Biochemist: The target is a DUF3558 domain-containing protein from a Chloroflexota bacterium: MKHAFAGAVLLLVVTGCGSSSASTDQSQTGTGFTGAQLCALATSGQVGAAIGRSVPAGVPSGVNAPSCTWTAEDAGGATIAASDTASVGKVPYGLQGKSGAGVTPIPNLGDAAFYAAPGGDFPLAELDVKKGGRALTITASWPSVTKAQQEAAELAIAQAAVPRM

The starting design is a 91-residue minibinder: SEEEEQKKIVIEFVKAPVRMLLSEAYIDLSANPDYSDEEIKELLKKLLKDNEKEIIKKSKKFVAKKGLKKITDKIIKKIVKKVLKAFKDLL

Where do they meet?

Structural biologist: The binder's first helix lies across target strands bearing Ala75, Thr79, Thr139 and Ser141. Around them are target loops, including Gly62 to Ala65, Pro92 to Leu95 and Trp142 to Ser144. Every structure and binding outcome here is computed, not measured.

Biochemist: What does D28E do in the first helix?

Structural biologist: Predicted binding is greatly reduced. The binder's Asp28 hydrogen-bonds to the target backbone at Val63, Asn64 and Ala65. Glutamate keeps the charge but yields no reliable pose, suggesting that one extra methylene overshoots this loop.

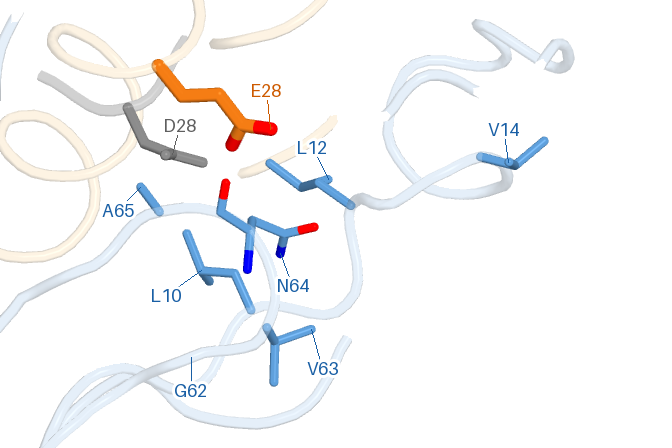
D28E beside target Gly62 to Ala65, with the old side chain gray, the new one orange and target residues blue. Throughout, dashed lines are the polar contacts of just the one model drawn; only those that persist from model to model count as bonds in the text.

Biochemist: And F13Y+D28I+A31H?

Structural biologist: They reduce predicted binding, and the pose shifts. Binder Tyr13 retains phenylalanine's contacts with target Asp74 and Ala75. Ile28, however, loses aspartate's hydrogen bonds, and His31 leaves target Asn64 and Ala65 for Ser83. Losing that loop is a plausible cause, though the mutations aren't separated.

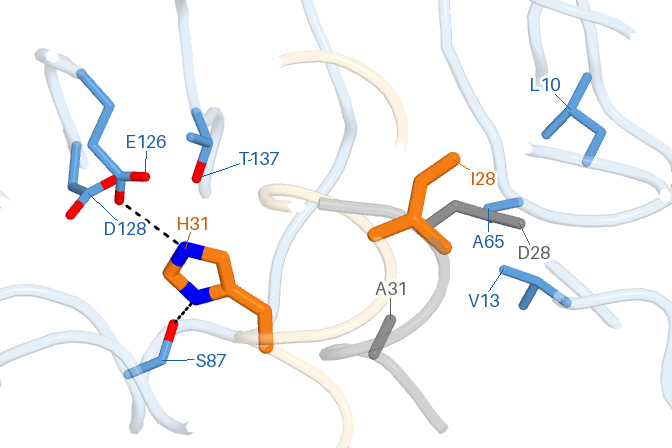
D28I and A31H, with target residues including Ala65, Glu126 and Thr137.

Biochemist: What about I9E+D34N?

Structural biologist: Predicted binding is essentially unchanged. Binder position 9, in the first helix, has no steady target contact either way, and loop residue 34 gives up only a glancing touch on target His3.

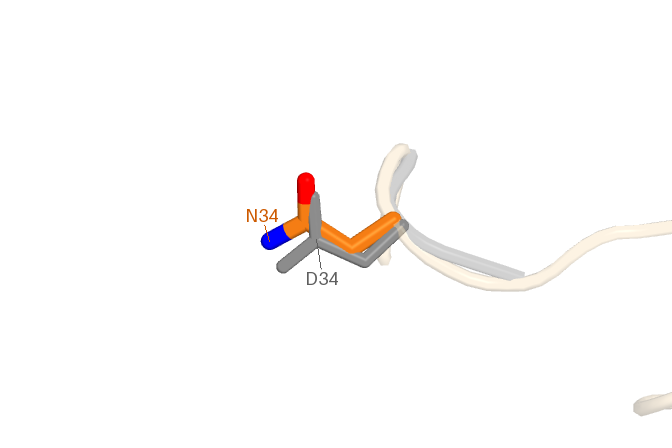
D34N, with no target residue close enough to draw.

Biochemist: How does F13Y+E39G fare?

Structural biologist: Predicted binding stays about level. The binder's ring at 13 still rests on target Asp74 and Ala75, so the added hydroxyl seems tolerated. Position 39, in the second helix, remains out of contact.

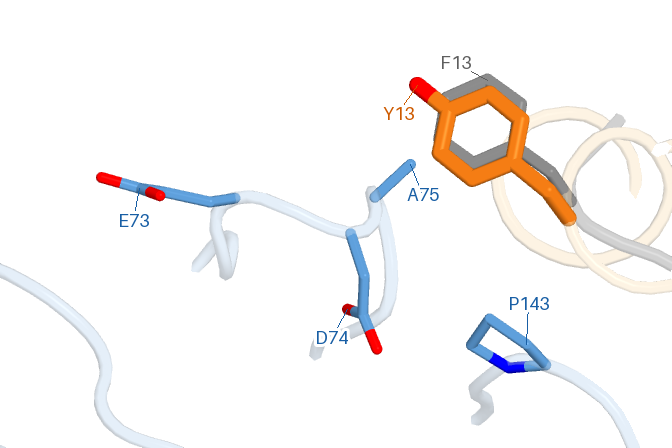
F13Y near target Glu73, Asp74, Ala75 and Pro143.

Biochemist: And Y35H+L43F?

Structural biologist: Here predicted binding is reduced. Neither original residue holds the target; afterward, the binder's loop residue His35 just grazes target Asn64, while Phe43 in the second helix stays clear. The pose shifts and binder Asn32 loses its hydrogen bond to Asn64, so the effect may be indirect.

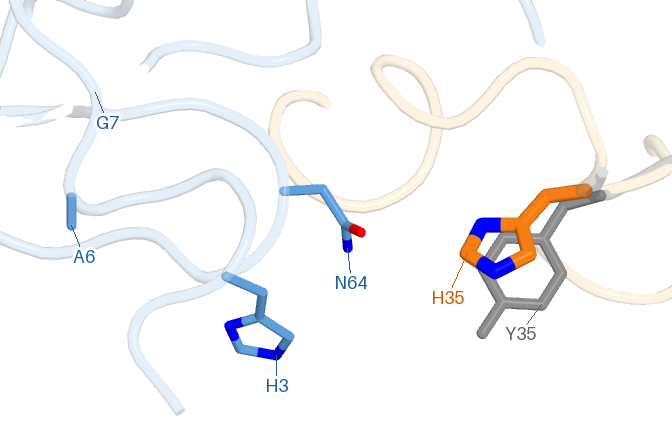
Y35H with target His3, Ala6, Gly7 and Asn64.

Biochemist: What comes of L21F+L44F?

Structural biologist: Reduced predicted binding. Neither position steadily touches the target before or after, yet the pose moves and binder Tyr26 loses target Pro92. Perhaps the larger rings disturb packing between the first two helices.

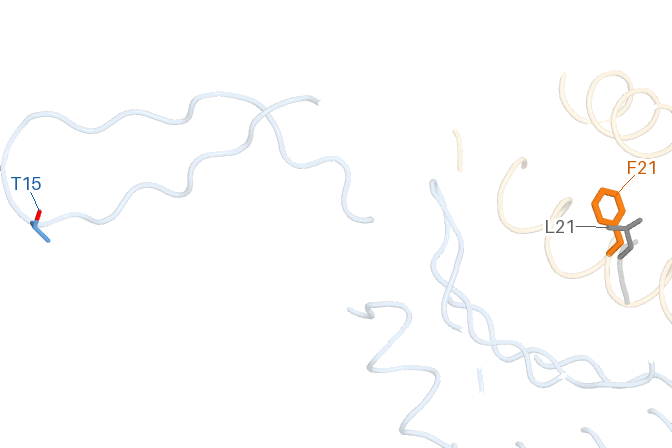
L21F near target Thr15.

Biochemist: What about D28E+N32S+D37E?

Structural biologist: Predicted binding is sharply reduced, with no trustworthy pose. In the parent, binder Asp28 and Asn32 hydrogen-bond to target Asn64, and Asp37 to the backbone of Gly94. D28E alone does comparable damage, so the other two can't be judged.

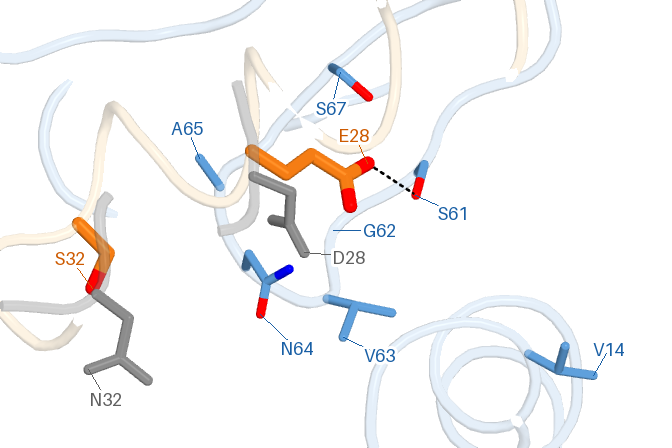
D28E and N32S by target Ser61 to Ala65.

Biochemist: And V14A+A16N+E24R, all in the first helix?

Structural biologist: Predicted binding is improved, making this the parent. Binder Ala16 only packed against the target; asparagine's amide hydrogen-bonds to target Ser141 and the backbones of Ala75 and Trp142. Arg24 still lies on target Thr69 and Thr79, without glutamate's hydrogen bond, and position 14 makes no steady contact. The new bonds are an attractive explanation, but the pose also shifts and no mutation is isolated.

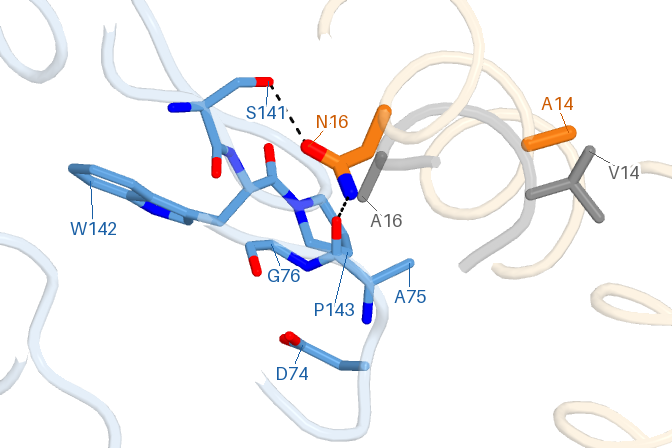
A16N and V14A, with target Asp74 to Gly76 and Ser141 to Pro143.

Biochemist: What does F62Y do in the second helix?

Structural biologist: It improves predicted binding and is carried forward. Neither ring has a steady target contact in this comparison. Binder Lys41 gains a hydrogen bond to the backbone of target Gly94, but the contacts don't reveal how the hydroxyl helps.

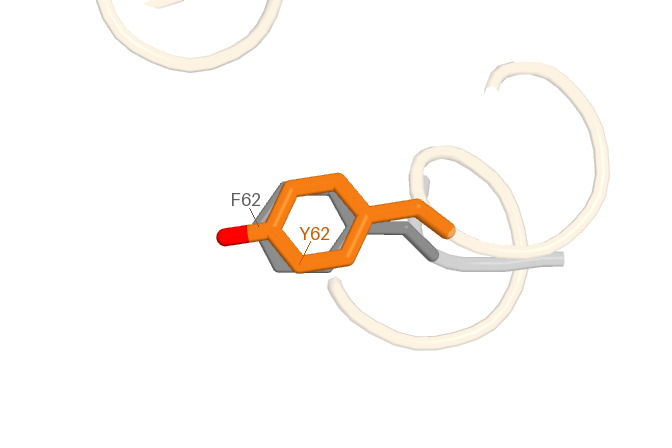
F62Y, with no target residue within drawing range.

Biochemist: And E52K in the same helix?

Structural biologist: Predicted binding is about the same, so the parent stays. Neither side chain engages the target, which probably explains why reversing the charge matters little.

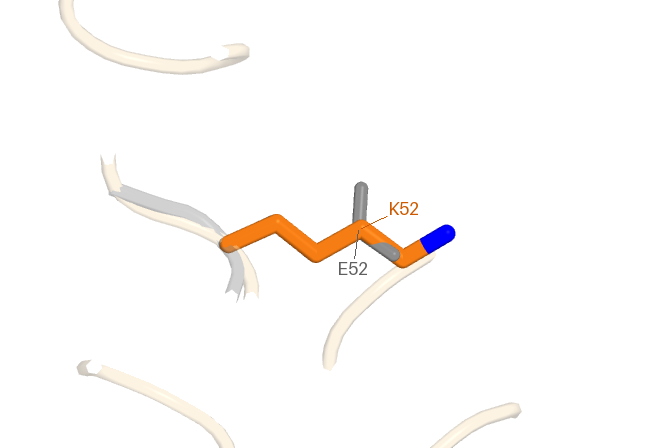
E52K, with the old binder laid onto the new pose and no target residue close enough to draw.

Biochemist: How about P17M+I40V?

Structural biologist: With these, predicted binding is improved, and both join the parent. Binder Met17 merely brushes target Ala75, where the parent's proline had no steady contact; position 40 stays off the target. Nearby, binder Glu12 gains a hydrogen bond to target Ser144's backbone, although Lys41 loses Gly94 and Asp28 loses one bond to Asn64. Removing proline may regularize the first helix, but the valine could also contribute.

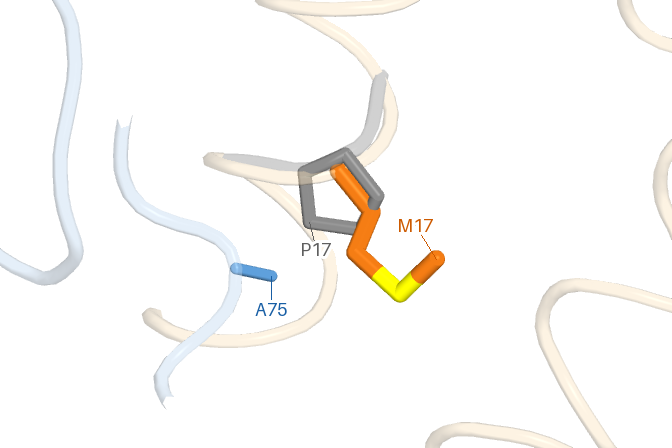
P17M beside target Ala75.

Biochemist: What happens with N16M?

Structural biologist: Predicted binding is greatly reduced. Methionine packs against the same target patch, but the pose shifts and asparagine's hydrogen bonds to Ala75, Ser141 and Trp142 vanish. This single mutation suggests that greasy bulk cannot replace a compact polar group here.

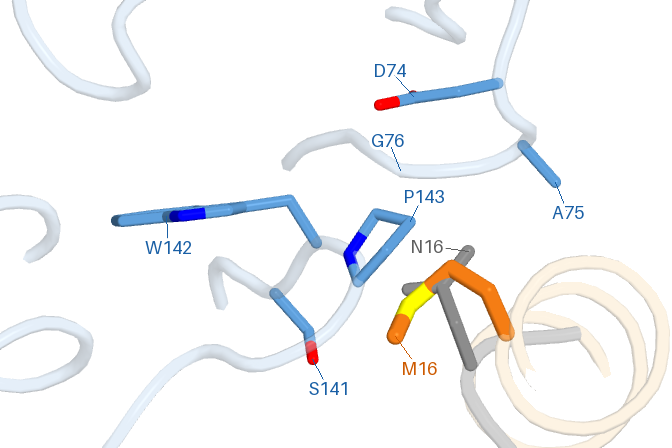
N16M among target Asp74 to Gly76 and Ser141 to Pro143.

Biochemist: And N16W+L22F?

Structural biologist: Predicted binding is again heavily reduced, and no dependable pose emerges. Binder Leu22 only skimmed target Tyr93, whereas Asn16 was closely bonded. Tryptophan is probably too large for that spot, though Phe22 may share responsibility.

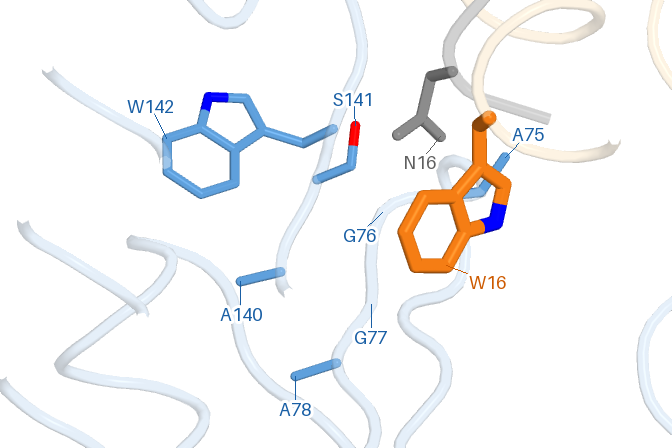
N16W with target Ala75 to Ala78 and Ala140 to Trp142.

Biochemist: What about A31Y+F87Y?

Structural biologist: The pair reduces predicted binding substantially. Binder Tyr31 keeps alanine's contacts with target Asn64 and Ala65 and adds a hydrogen bond to Thr29, but the pose shifts and Asp28 loses target Gly62. In the third helix, Tyr87 keeps target Phe122 but loses Leu124. Crowding at 31 or added polarity at 87 could be responsible.

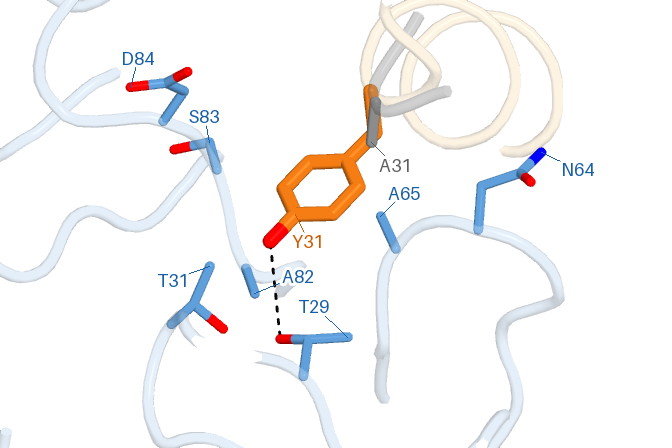
A31Y with target residues including Thr29, Asn64, Ala65 and Ser83.

Biochemist: And Y26H+D28F?

Structural biologist: Predicted binding is reduced by a wide margin. Binder Tyr26 packed on target Pro92 and Tyr93 and hydrogen-bonded to the latter's backbone; in the shifted pose, histidine meets Leu95 and Leu124 instead. Phe28 touches target Asn64 without aspartate's hydrogen bonds. Either loss could matter.

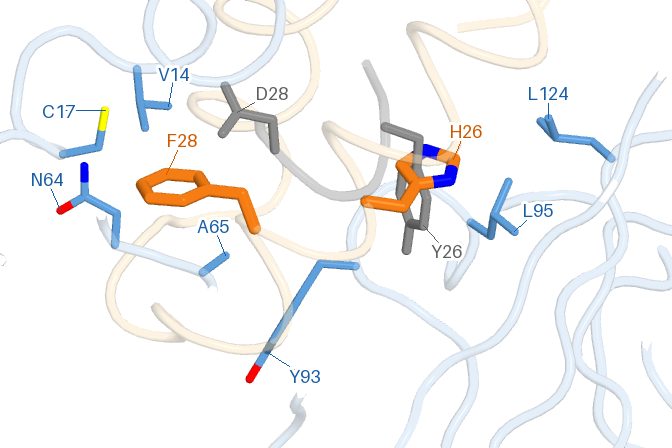
D28F and Y26H, with target residues including Asn64, Ala65, Tyr93 and Leu95.

Biochemist: What does F13K+D28E give?

Structural biologist: Greatly reduced predicted binding, with a shifted pose. Binder Lys13 preserves the packing on target Asp74 and Ala75 and adds a hydrogen bond to Glu73's backbone. Glu28 loses aspartate's network and scarcely reaches target Ala65, which fits the harm D28E does alone.

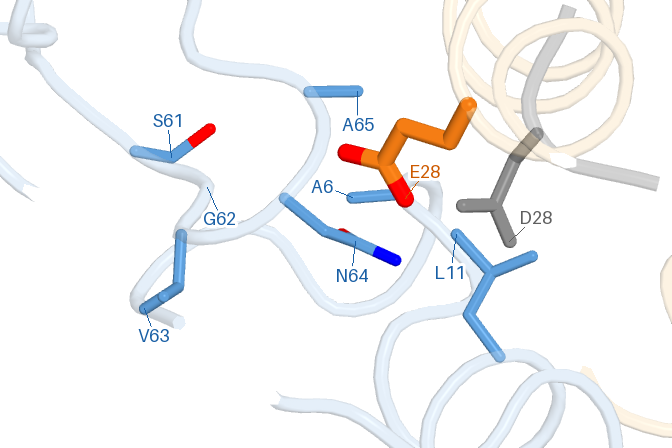
D28E near target Ser61 to Ala65.

Biochemist: Which design is best overall?

Structural biologist: The one carrying V14A+A16N+P17M+E24R+I40V+F62Y, with a confidently modelled interface and predicted binding greatly improved over the start: SEEEEQKKIVIEFAKNMVRMLLSRAYIDLSANPDYSDEEVKELLKKLLKDNEKEIIKKSKKYVAKKGLKKITDKIIKKIVKKVLKAFKDLL

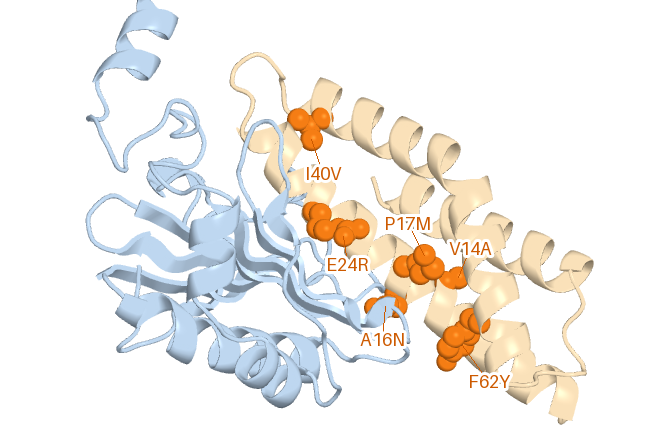
The final complex, with the target pale blue, the binder pale orange and side chains that differ from the start as orange spheres.

Biochemist: So what does this target want from a binder?

Structural biologist: The predictions favor a helix with short polar side chains that meet the target's backbone: Asp28 for the Val63 to Ala65 loop, and Asn16 for Ala75 and Trp142, along with Ser141. Phenylalanine or tyrosine suits binder position 13, and small alanine appears to suit 31.

In the final model, binder Tyr26 holds target Pro92 and Tyr93, Glu12 bonds to Ser144, and Arg19 to Ser141. Binder Met20 and Ile27 cover the strands, Phe87 and Leu90 pack on target Phe122, and Tyr62 now touches target Asp74, though most of these contacts are not tested individually.

The predictions argue against longer or hydrophobic replacements at 28 and 16, even the conservative-looking glutamate at 28. More tentatively, they disfavor bulk at 31, proline at 17, and swapping the binder's leucines at 21, 43 and 44 for phenylalanine.